User: The target is an MBL fold metallo-hydrolase from an Acidobacteriota bacterium: MIVTGDIFNSTSYPLIDVRAGGSVRGEIAALNNILDKTVSWRQEGGTMIIPGHGRLSNEWEVTEYRDMMVIIRDRVQAMMSKGATLQQVLAAKVSADYDARFGSNSGPWTTAMFIEAVYTSLKE
The starting nanobody, numbered sequentially along its chain, is: EVQLVESGGGLVQAGGSLRLFCAASGFRSSDYYMAWLRQAPGKRREWVALIAPLGITSYADSVKDRFTISRDNAKNTVSLQMNSLKPEDTAIYFCARRIGYIYDLWGQGTQVTVSS

Predicted structure:
Amino acid sequence: MIVTGDIFNSTSYPLIDVRAGGSVRGEIAALNNILDKTVSWRQEGGTMIIPGHGRLSNEWEVTEYRDMMVIIRDRVQAMMSKGATLQQVLAAKVSADYDARFGSNSGPWTTAMFIEAVYTSLKE
Amino acid sequence: EVQLVESGGGLVQAGGSLRLFCAASGFRSSDYYMAWLRQAPGKRREWVALIAPLGITSYADSVKDRFTISRDNAKNTVSLQMNSLKPEDTAIYFCARRIGYIYDLWGQGTQVTVSS
């Protein structure tokens, strides 16, 4: 049984709150752990429920989400290592290729808030 | 002791403006996501506006372009400027601190009444 609601959402960027102990590195680690458990669960034997198309889609969706997080982390980190401010990172549109799938311009968790959270997480 | 205290509520005619204030004590509001929420009679509490630690803001669709959330770090206050008020904006307005997915600290609320 894998609970992914707080870690993975197929239509939104993850909520990362550094003050609550969240981090972009922690999000990636959690996604990797989900992927590792999925493989280990299938390898253990016993009674497995093998979903047809759903299993492949879910694994690929989680893999794509993890890869997206790694890519955005690396883009933001590269800009910050050159001294970029949050406003410069936002202006660079570092998540643009994912925004149609995961972004939002309204509500309590927008693309801009997600990028701010990534920036804050990496500012260590 | 950590607390939030709202002020600035009152009675205002439709089309008017009102500014709410939220005084934070016992913590720095600039370290947290701070929000305004509201609850109309007989309705669920709904989110209105949010300000992130570095100042990024967002709004519920129903108040976008009419309401502005802001923070004064020197006074440790969060404000909500409400313009073009409608009777539907009548509610108790709460200031809250968000940590992760939950609001862990709330003010007592301030009443805003918009008459037609």
């Amino acid at each position: 049984m894998i609970v992914t609601g707080d870690i993975f959402n197929s239509t939104s960027y993850p909520l990362i709150d550094v003050r609550a102990g969240g981090s972009v590195r922690g999000e990636i680690a959690a996604l990797n752990n989900i992927l590792d458990k999925t493989v280990s669960w299938r390898q253990e034997g016993g009674t497995m429920i093998i979903p047809g198309h759903g299993r492949l889609s879910n694994e690929w969706e989680v893999t794509e989400y993890r890869d997206m997080m790694v890519i955005i982390r690396d883009r933001v980190q590269a800009m910050m290592s050159k001294g970029a401010t949050l406003q410069q990172v936002l202006a660079a549109k570092v998540s643009a290729d994912y925004d149609a799938r995961f972004g939002s311009n309204s509500g309590p968790w927008t693309t801009a808030m997600f990028i701010e959270a990534v920036y804050t997480s990496l500012k260590e | 002791e950590v607390q939030l205290v709202e002020s600035g509520g009152g009675l205002v005619q439709a089309g008017g403006s009102l500014r709410l204030f939220c005084a934070a004590s016992g913590f720095r509001s600039s370290d947290y996501y701070m929000a305004w929420l509201r609850q109309a009679p007989g309705k669920r509490r709904e989110w209105v506006a949010l300000i992130a630690p570095l100042g990024i803001t967002s709004y519920a669709d129903s108040v976008k372009d009419r309401f502005t959330i802001s923070r004064d770090n020197a006074k440790n206050t969060v404000s909500l400027q409400m313009n073009s008020l409608k009777p539907e904006d009548t509610a108790i307005y709460f200031c809250a601190r968000r940590i992760g997915y939950i609001y862990d600290l709330w003010g007592q609320g301030t009443q805003v009444t918009v008459s037609s």
Where does it sit?

Advisor: It covers helical target residues, including R19, A20, M113 and E116, and loop residues, including D6, L15, D17 and G107 to W109. All structures and outcomes here are predicted, not measured.

User: The first trial swaps I99→L in the binder's CDR3. What happens?

Advisor: Computed binding goes up. Isoleucine touches target A20, while leucine also reaches R19, perhaps because it branches farther from the backbone. L99 is carried forward.

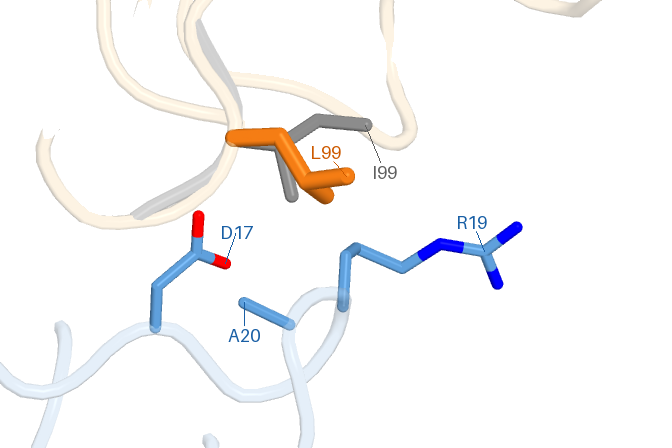
I99→L beside target D17, R19 and A20, with the old side chain gray, the new one orange and the target blue. Throughout, dashed lines are the polar contacts of just the one model drawn; the description keeps to bonds found in a majority of the models.

User: What about L50→N/T57→S in CDR2, with Y101→F?

Advisor: Computed binding drops sharply. N50 trades packing on target P108 for a backbone hydrogen bond, while S57 and F101 keep similar contacts. Binder D31 loses target R19, and binder L54 loses target Y119. A polar residue beside the target's greasy M113 may be costly, but no swap is isolated.

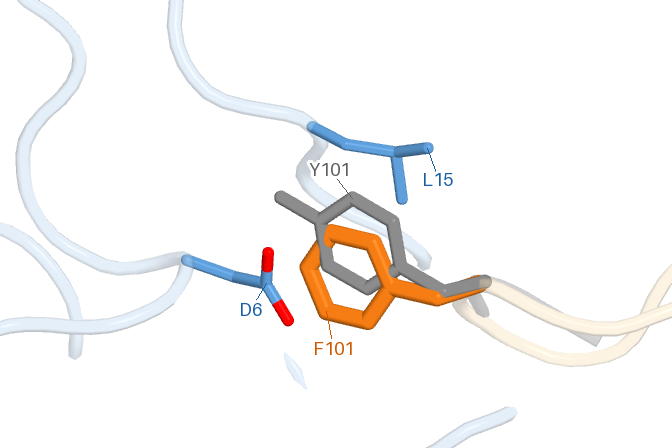
Y101→F near target D6 and L15.

User: And L50→F/L54→T, both in CDR2?

Advisor: The pair is predicted to be very harmful, leaving no reliable pose. L50 lies against target P108 and M113, and L54 against L86, E116 and Y119. Phenylalanine may crowd its spot, or threonine may fall short.

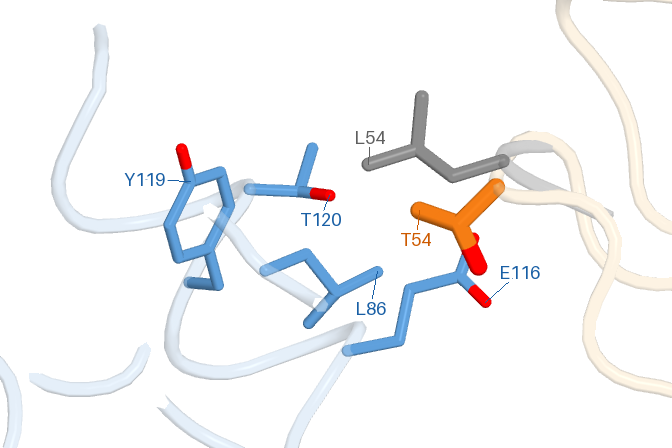
L54→T, overlaid on the earlier pose, near target L86, E116 and Y119.

User: How does Y33→L/L99→N fare?

Advisor: It is a far poorer predicted binder, with no dependable placement. The swaps remove a CDR1 ring resting on target D17 and W109, and the leucine covering R19 and A20. Either loss could matter.

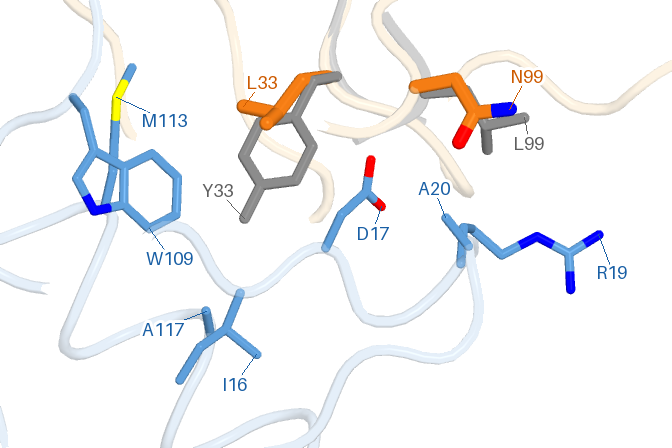
Y33→L/L99→N near target D17, R19, A20 and W109.

User: Y33→P on its own?

Advisor: That is computed to be strongly unfavorable, and the pose becomes uncertain. Proline cannot span target D17 and W109 as tyrosine does, and it may also distort the binder's backbone.

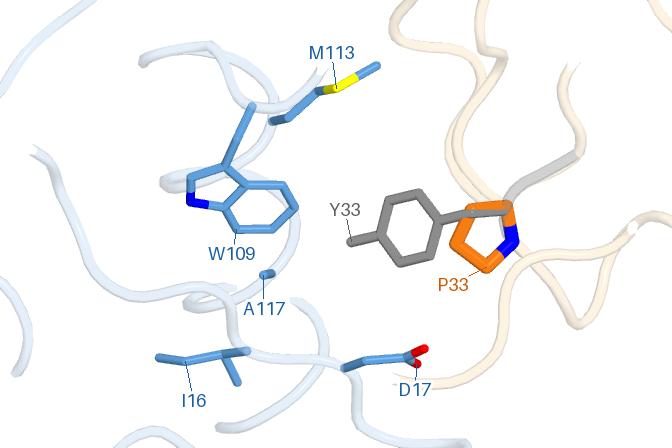
Y33→P, overlaid on the earlier pose, near target D17 and W109.

User: What comes of A52→T/Y101→R/I102→T?

Advisor: Computed binding rises. In CDR2, alanine only grazes target M113 and E116, whereas threonine packs on both and hydrogen-bonds to E116. In CDR3, R101 keeps tyrosine's contacts with target D6 and L15 and adds a salt bridge to D6. Neither residue at 102 holds a steady contact.

Binder D31, L50 and I56 lose target R19, P108 and M113, respectively. The new bonds to acidic residues plausibly outweigh that, though the credit cannot be divided. All three swaps join the best design so far.

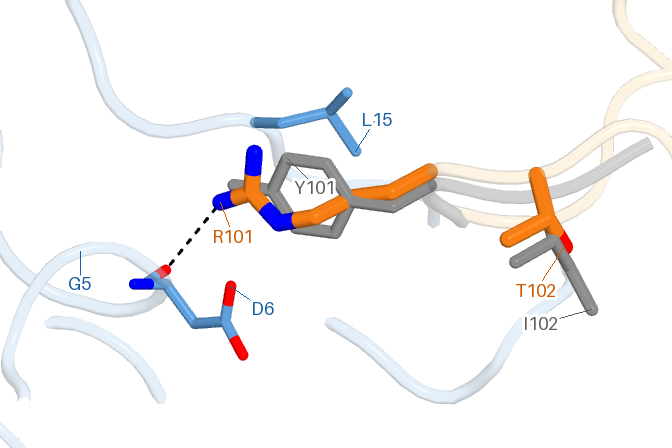
Y101→R/I102→T near target D6 and L15.

User: Suppose the swaps are Y33→F/L50→Y/L99→F.

Advisor: This is a much poorer predicted binder, without a trustworthy pose. Position 33 loses its hydroxyl, and rings replace the leucines against target M113, R19 and A20. The added bulk may not fit.

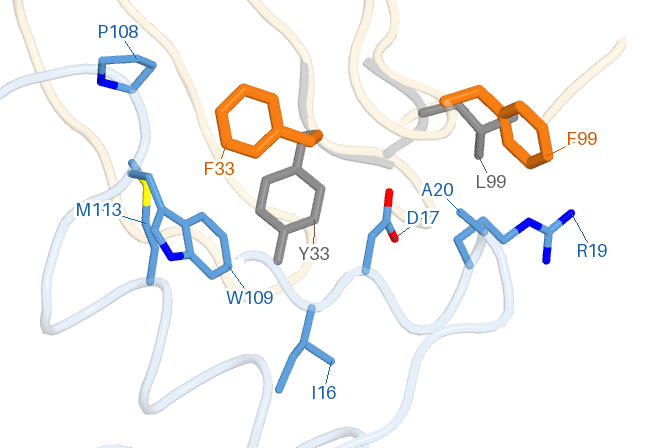
Y33→F/L99→F, overlaid on the earlier pose, near target D17, R19 and W109.

User: What does T52→S/P53→I/Y103→F do?

Advisor: Computed binding falls steeply, and no clear pose emerges. T52 packs on target M113 and E116, but P53 only brushes E116 and Y103 has no steady contact. Losing threonine's methyl or proline's rigidity could unsettle CDR2.

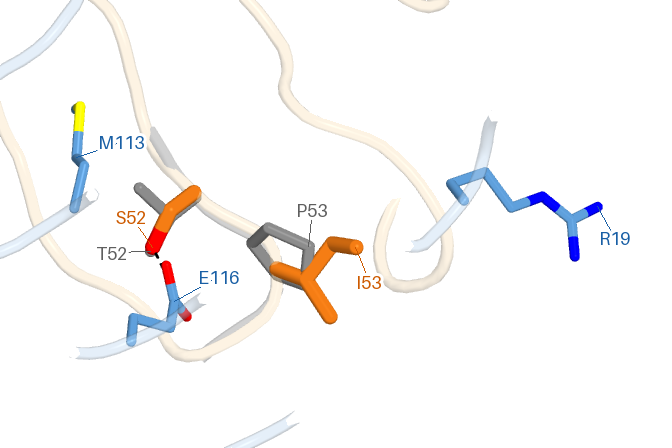
T52→S/P53→I near target R19, M113 and E116.

User: And Y33→W/T52→V/L99→I?

Advisor: Together they are predicted to be very harmful, with the placement unresolved. Valine lacks the hydroxyl to bond with target E116, tryptophan needs more room by D17 and W109, and isoleucine undoes the earlier leucine swap. Any could contribute.

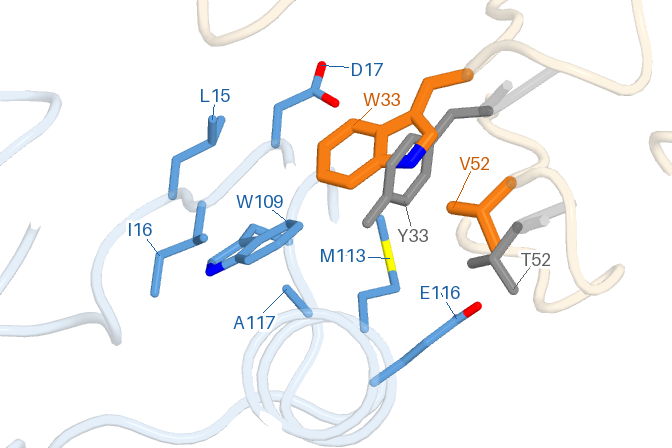
Y33→W/T52→V near target D17, W109 and E116.

User: How about P53→R alone?

Advisor: Computed binding goes down. Where proline skims target E116, arginine packs on R19 and forms a salt bridge with E124, but binder Y33 loses target D17. Proline's value may lie in shaping the loop so its neighbors sit well.

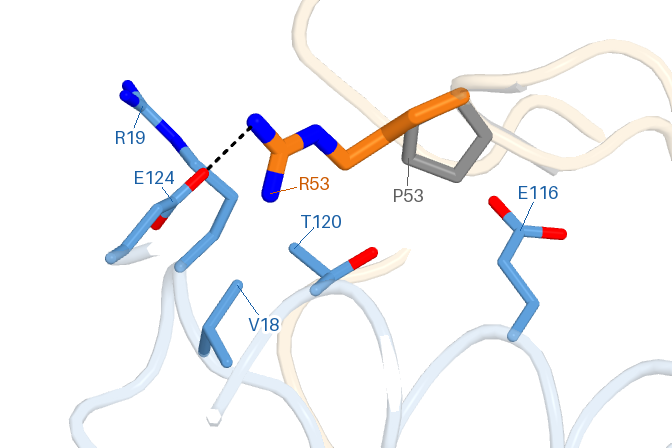
P53→R near target R19, E116 and E124.

User: What is the prediction for Y33→N/G100→R/R101→H?

Advisor: It is a far poorer predicted binder. R100 keeps glycine's backbone hydrogen bond to target D17, packs on D17 and A20, and pairs with D6. However, H101 retains only target L15, and N33 has no steady contact. Relocating the salt bridge apparently cannot offset those losses.

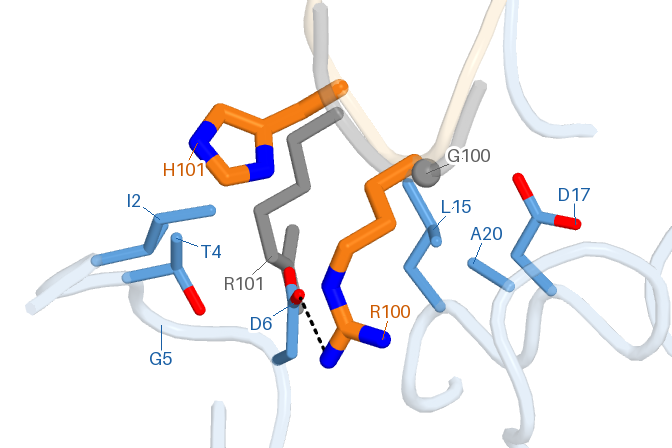
G100→R/R101→H near target D6, L15, D17 and A20.

User: And for I56→D/Y59→N/R98→S?

Advisor: The set is computed to be highly unfavorable and yields no credible pose. I56 rests on target A112 and E116, so aspartate there could be repelled. Serine may be too short for R98's hydrogen bond to the target's P108 backbone. Y59 has only a glancing contact with target G107.

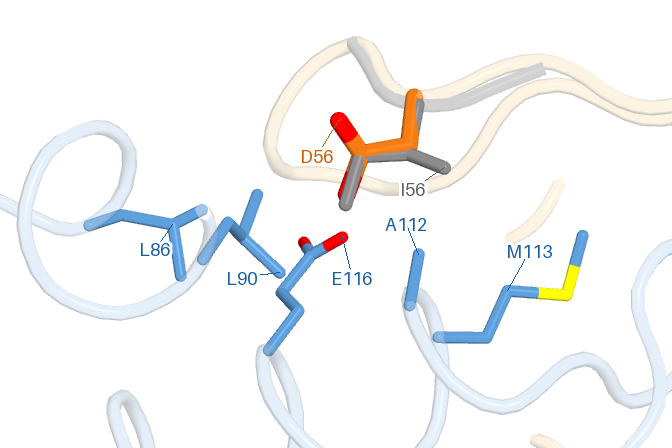
I56→D, overlaid on the earlier pose, near target A112, M113 and E116.

User: What happens with L50→I/Y59→H in CDR2?

Advisor: This is a better predicted binder. I50 stays on target M113, H59 gives up the faint touch on target G107, and binder Y33 now reaches M113 too. Packing around that methionine may be snugger, though either swap could be responsible. Both are kept.

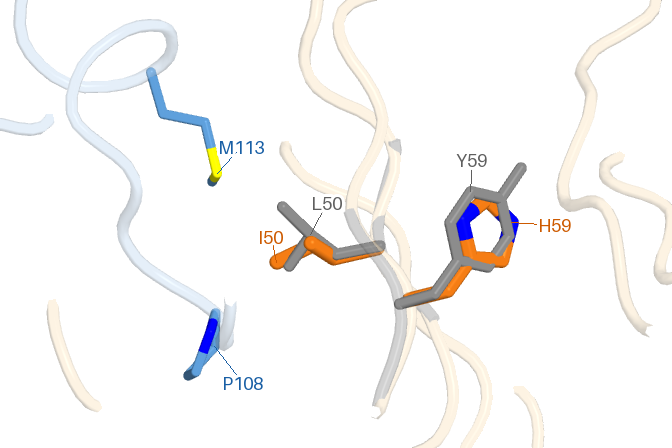
L50→I/Y59→H near target P108 and M113.

User: How does T52→S/P53→E compare?

Advisor: Computed binding goes far down. S52 keeps the hydrogen bond to target E116 but loses threonine's packing, and E53 brings negative charge near target D17 and E116, probably causing repulsion. Some contacts lost earlier return, but binder Y32 loses its hydrogen bond to target R19, while binder Y33 and I50 slip off D17 and M113, respectively.

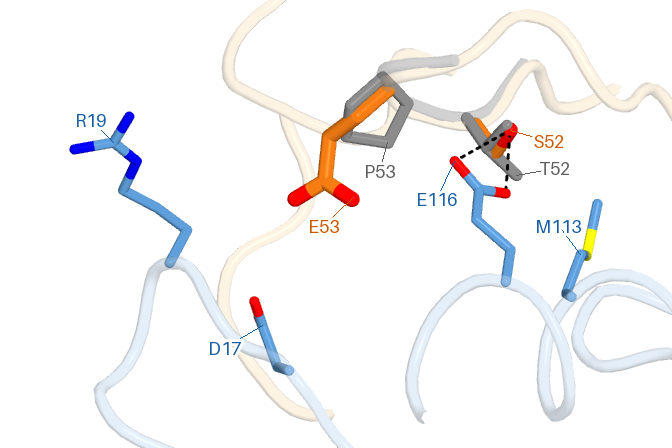
T52→S/P53→E near target D17, M113 and E116.

User: What about I50→L/P53→I/R101→N?

Advisor: The combination is predicted to be very harmful. L50 still meets target M113 and I53 gains R19, but N101 hardly reaches D6 or L15, and the salt bridge disappears. Binder Y33 also loses target D17 and M113. The damage may have several sources.

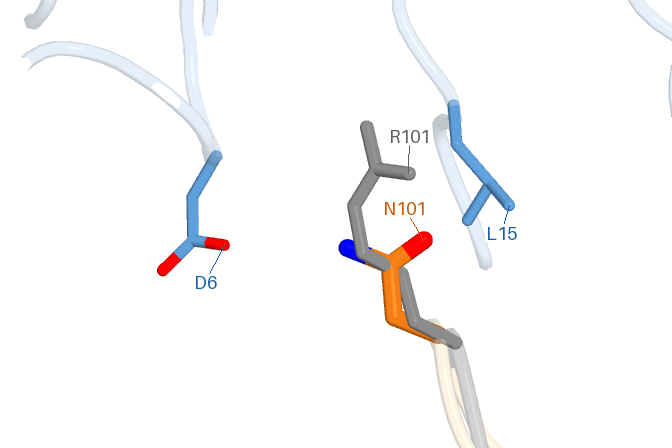
R101→N near target D6 and L15.

User: And L54→E/L99→V?

Advisor: Computed binding declines. E54 preserves leucine's packing on target L86 and E116 and its backbone hydrogen bond, though it sets one acid beside another. The shorter V99 loses target R19 and only skims D17 and A20, which could also explain the drop.

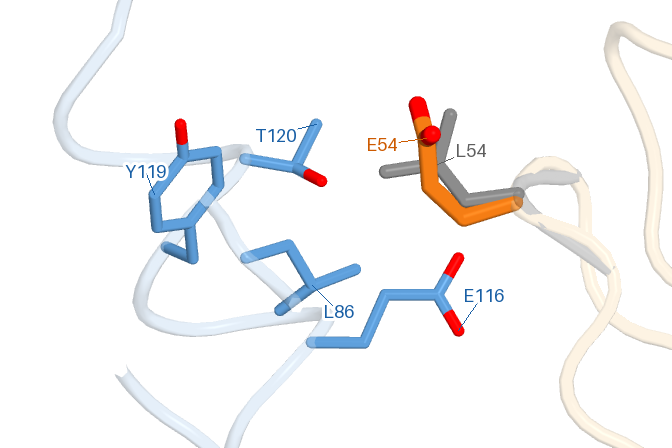
L54→E near target L86, E116 and Y119.

User: What does T52→R/R101→Y give?

Advisor: It gives a much poorer predicted binder, with no settled pose. Arginine may be too large for threonine's place against target M113 and E116, and tyrosine cannot form the salt bridge to D6.

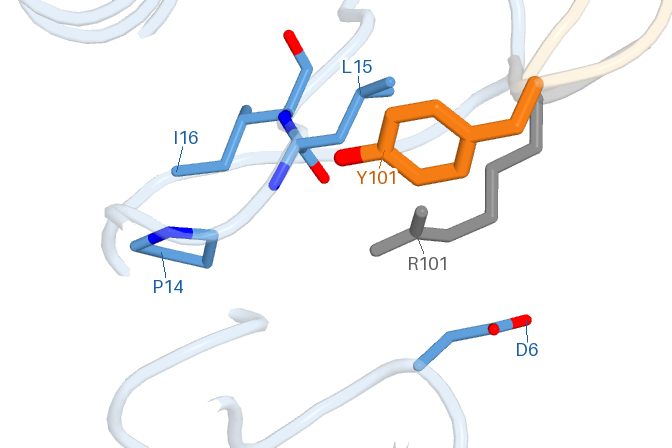
R101→Y, overlaid on the earlier pose, near target D6 and L15.

User: Which design is best overall?

Advisor: The one carrying L50→I/A52→T/Y59→H/I99→L/Y101→R/I102→T is a far better predicted binder than the start, with a confidently modelled interface.

Its sequence is: EVQLVESGGGLVQAGGSLRLFCAASGFRSSDYYMAWLRQAPGKRREWVAIITPLGITSHADSVKDRFTISRDNAKNTVSLQMNSLKPEDTAIYFCARRLGRTYDLWGQGTQVTVSS

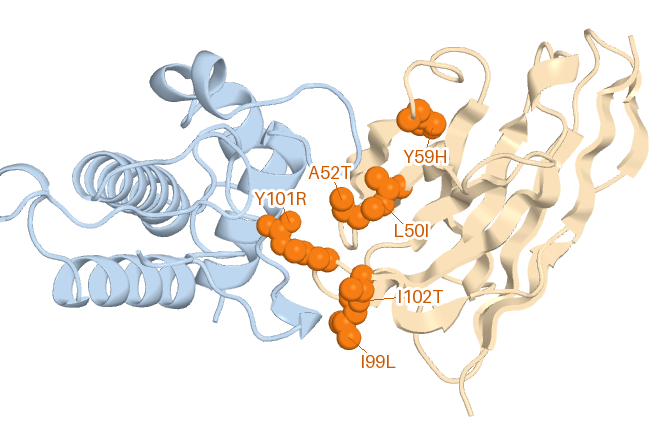
The final complex, with the target pale blue, the binder pale orange and side chains that differ from the start as orange spheres.

User: So what does this target want from a binder?

Advisor: The predictions favor close nonpolar packing, with polar partners for the target's acids. In CDR3, that means leucine at 99 against target R19 and A20, and arginine at 101 for D6 and L15. In CDR2, it means isoleucine at 50 on target M113, a small hydrogen-bonding threonine at 52 for E116, and aliphatic L54 and I56 by L86 and A112. In CDR1, it means tyrosine at 33 across target D17, W109 and M113. Only L99, Y33 and the loop's P53 are supported by single swaps; the other preferences come from combinations.

The favored design also keeps binder Y32 on target R19, framework W47 on G107 and P108, and hydrogen bonds from binder S58, R98 and G100 to target G107, P108 and D17, respectively.

The predictions disfavor replacing binder Y33 or P53, even when new contacts appear. With less certainty about individual causes, they argue against rings at 50, short side chains at 99 or 101, and acids at 53, 54 or 56, near the target's E116.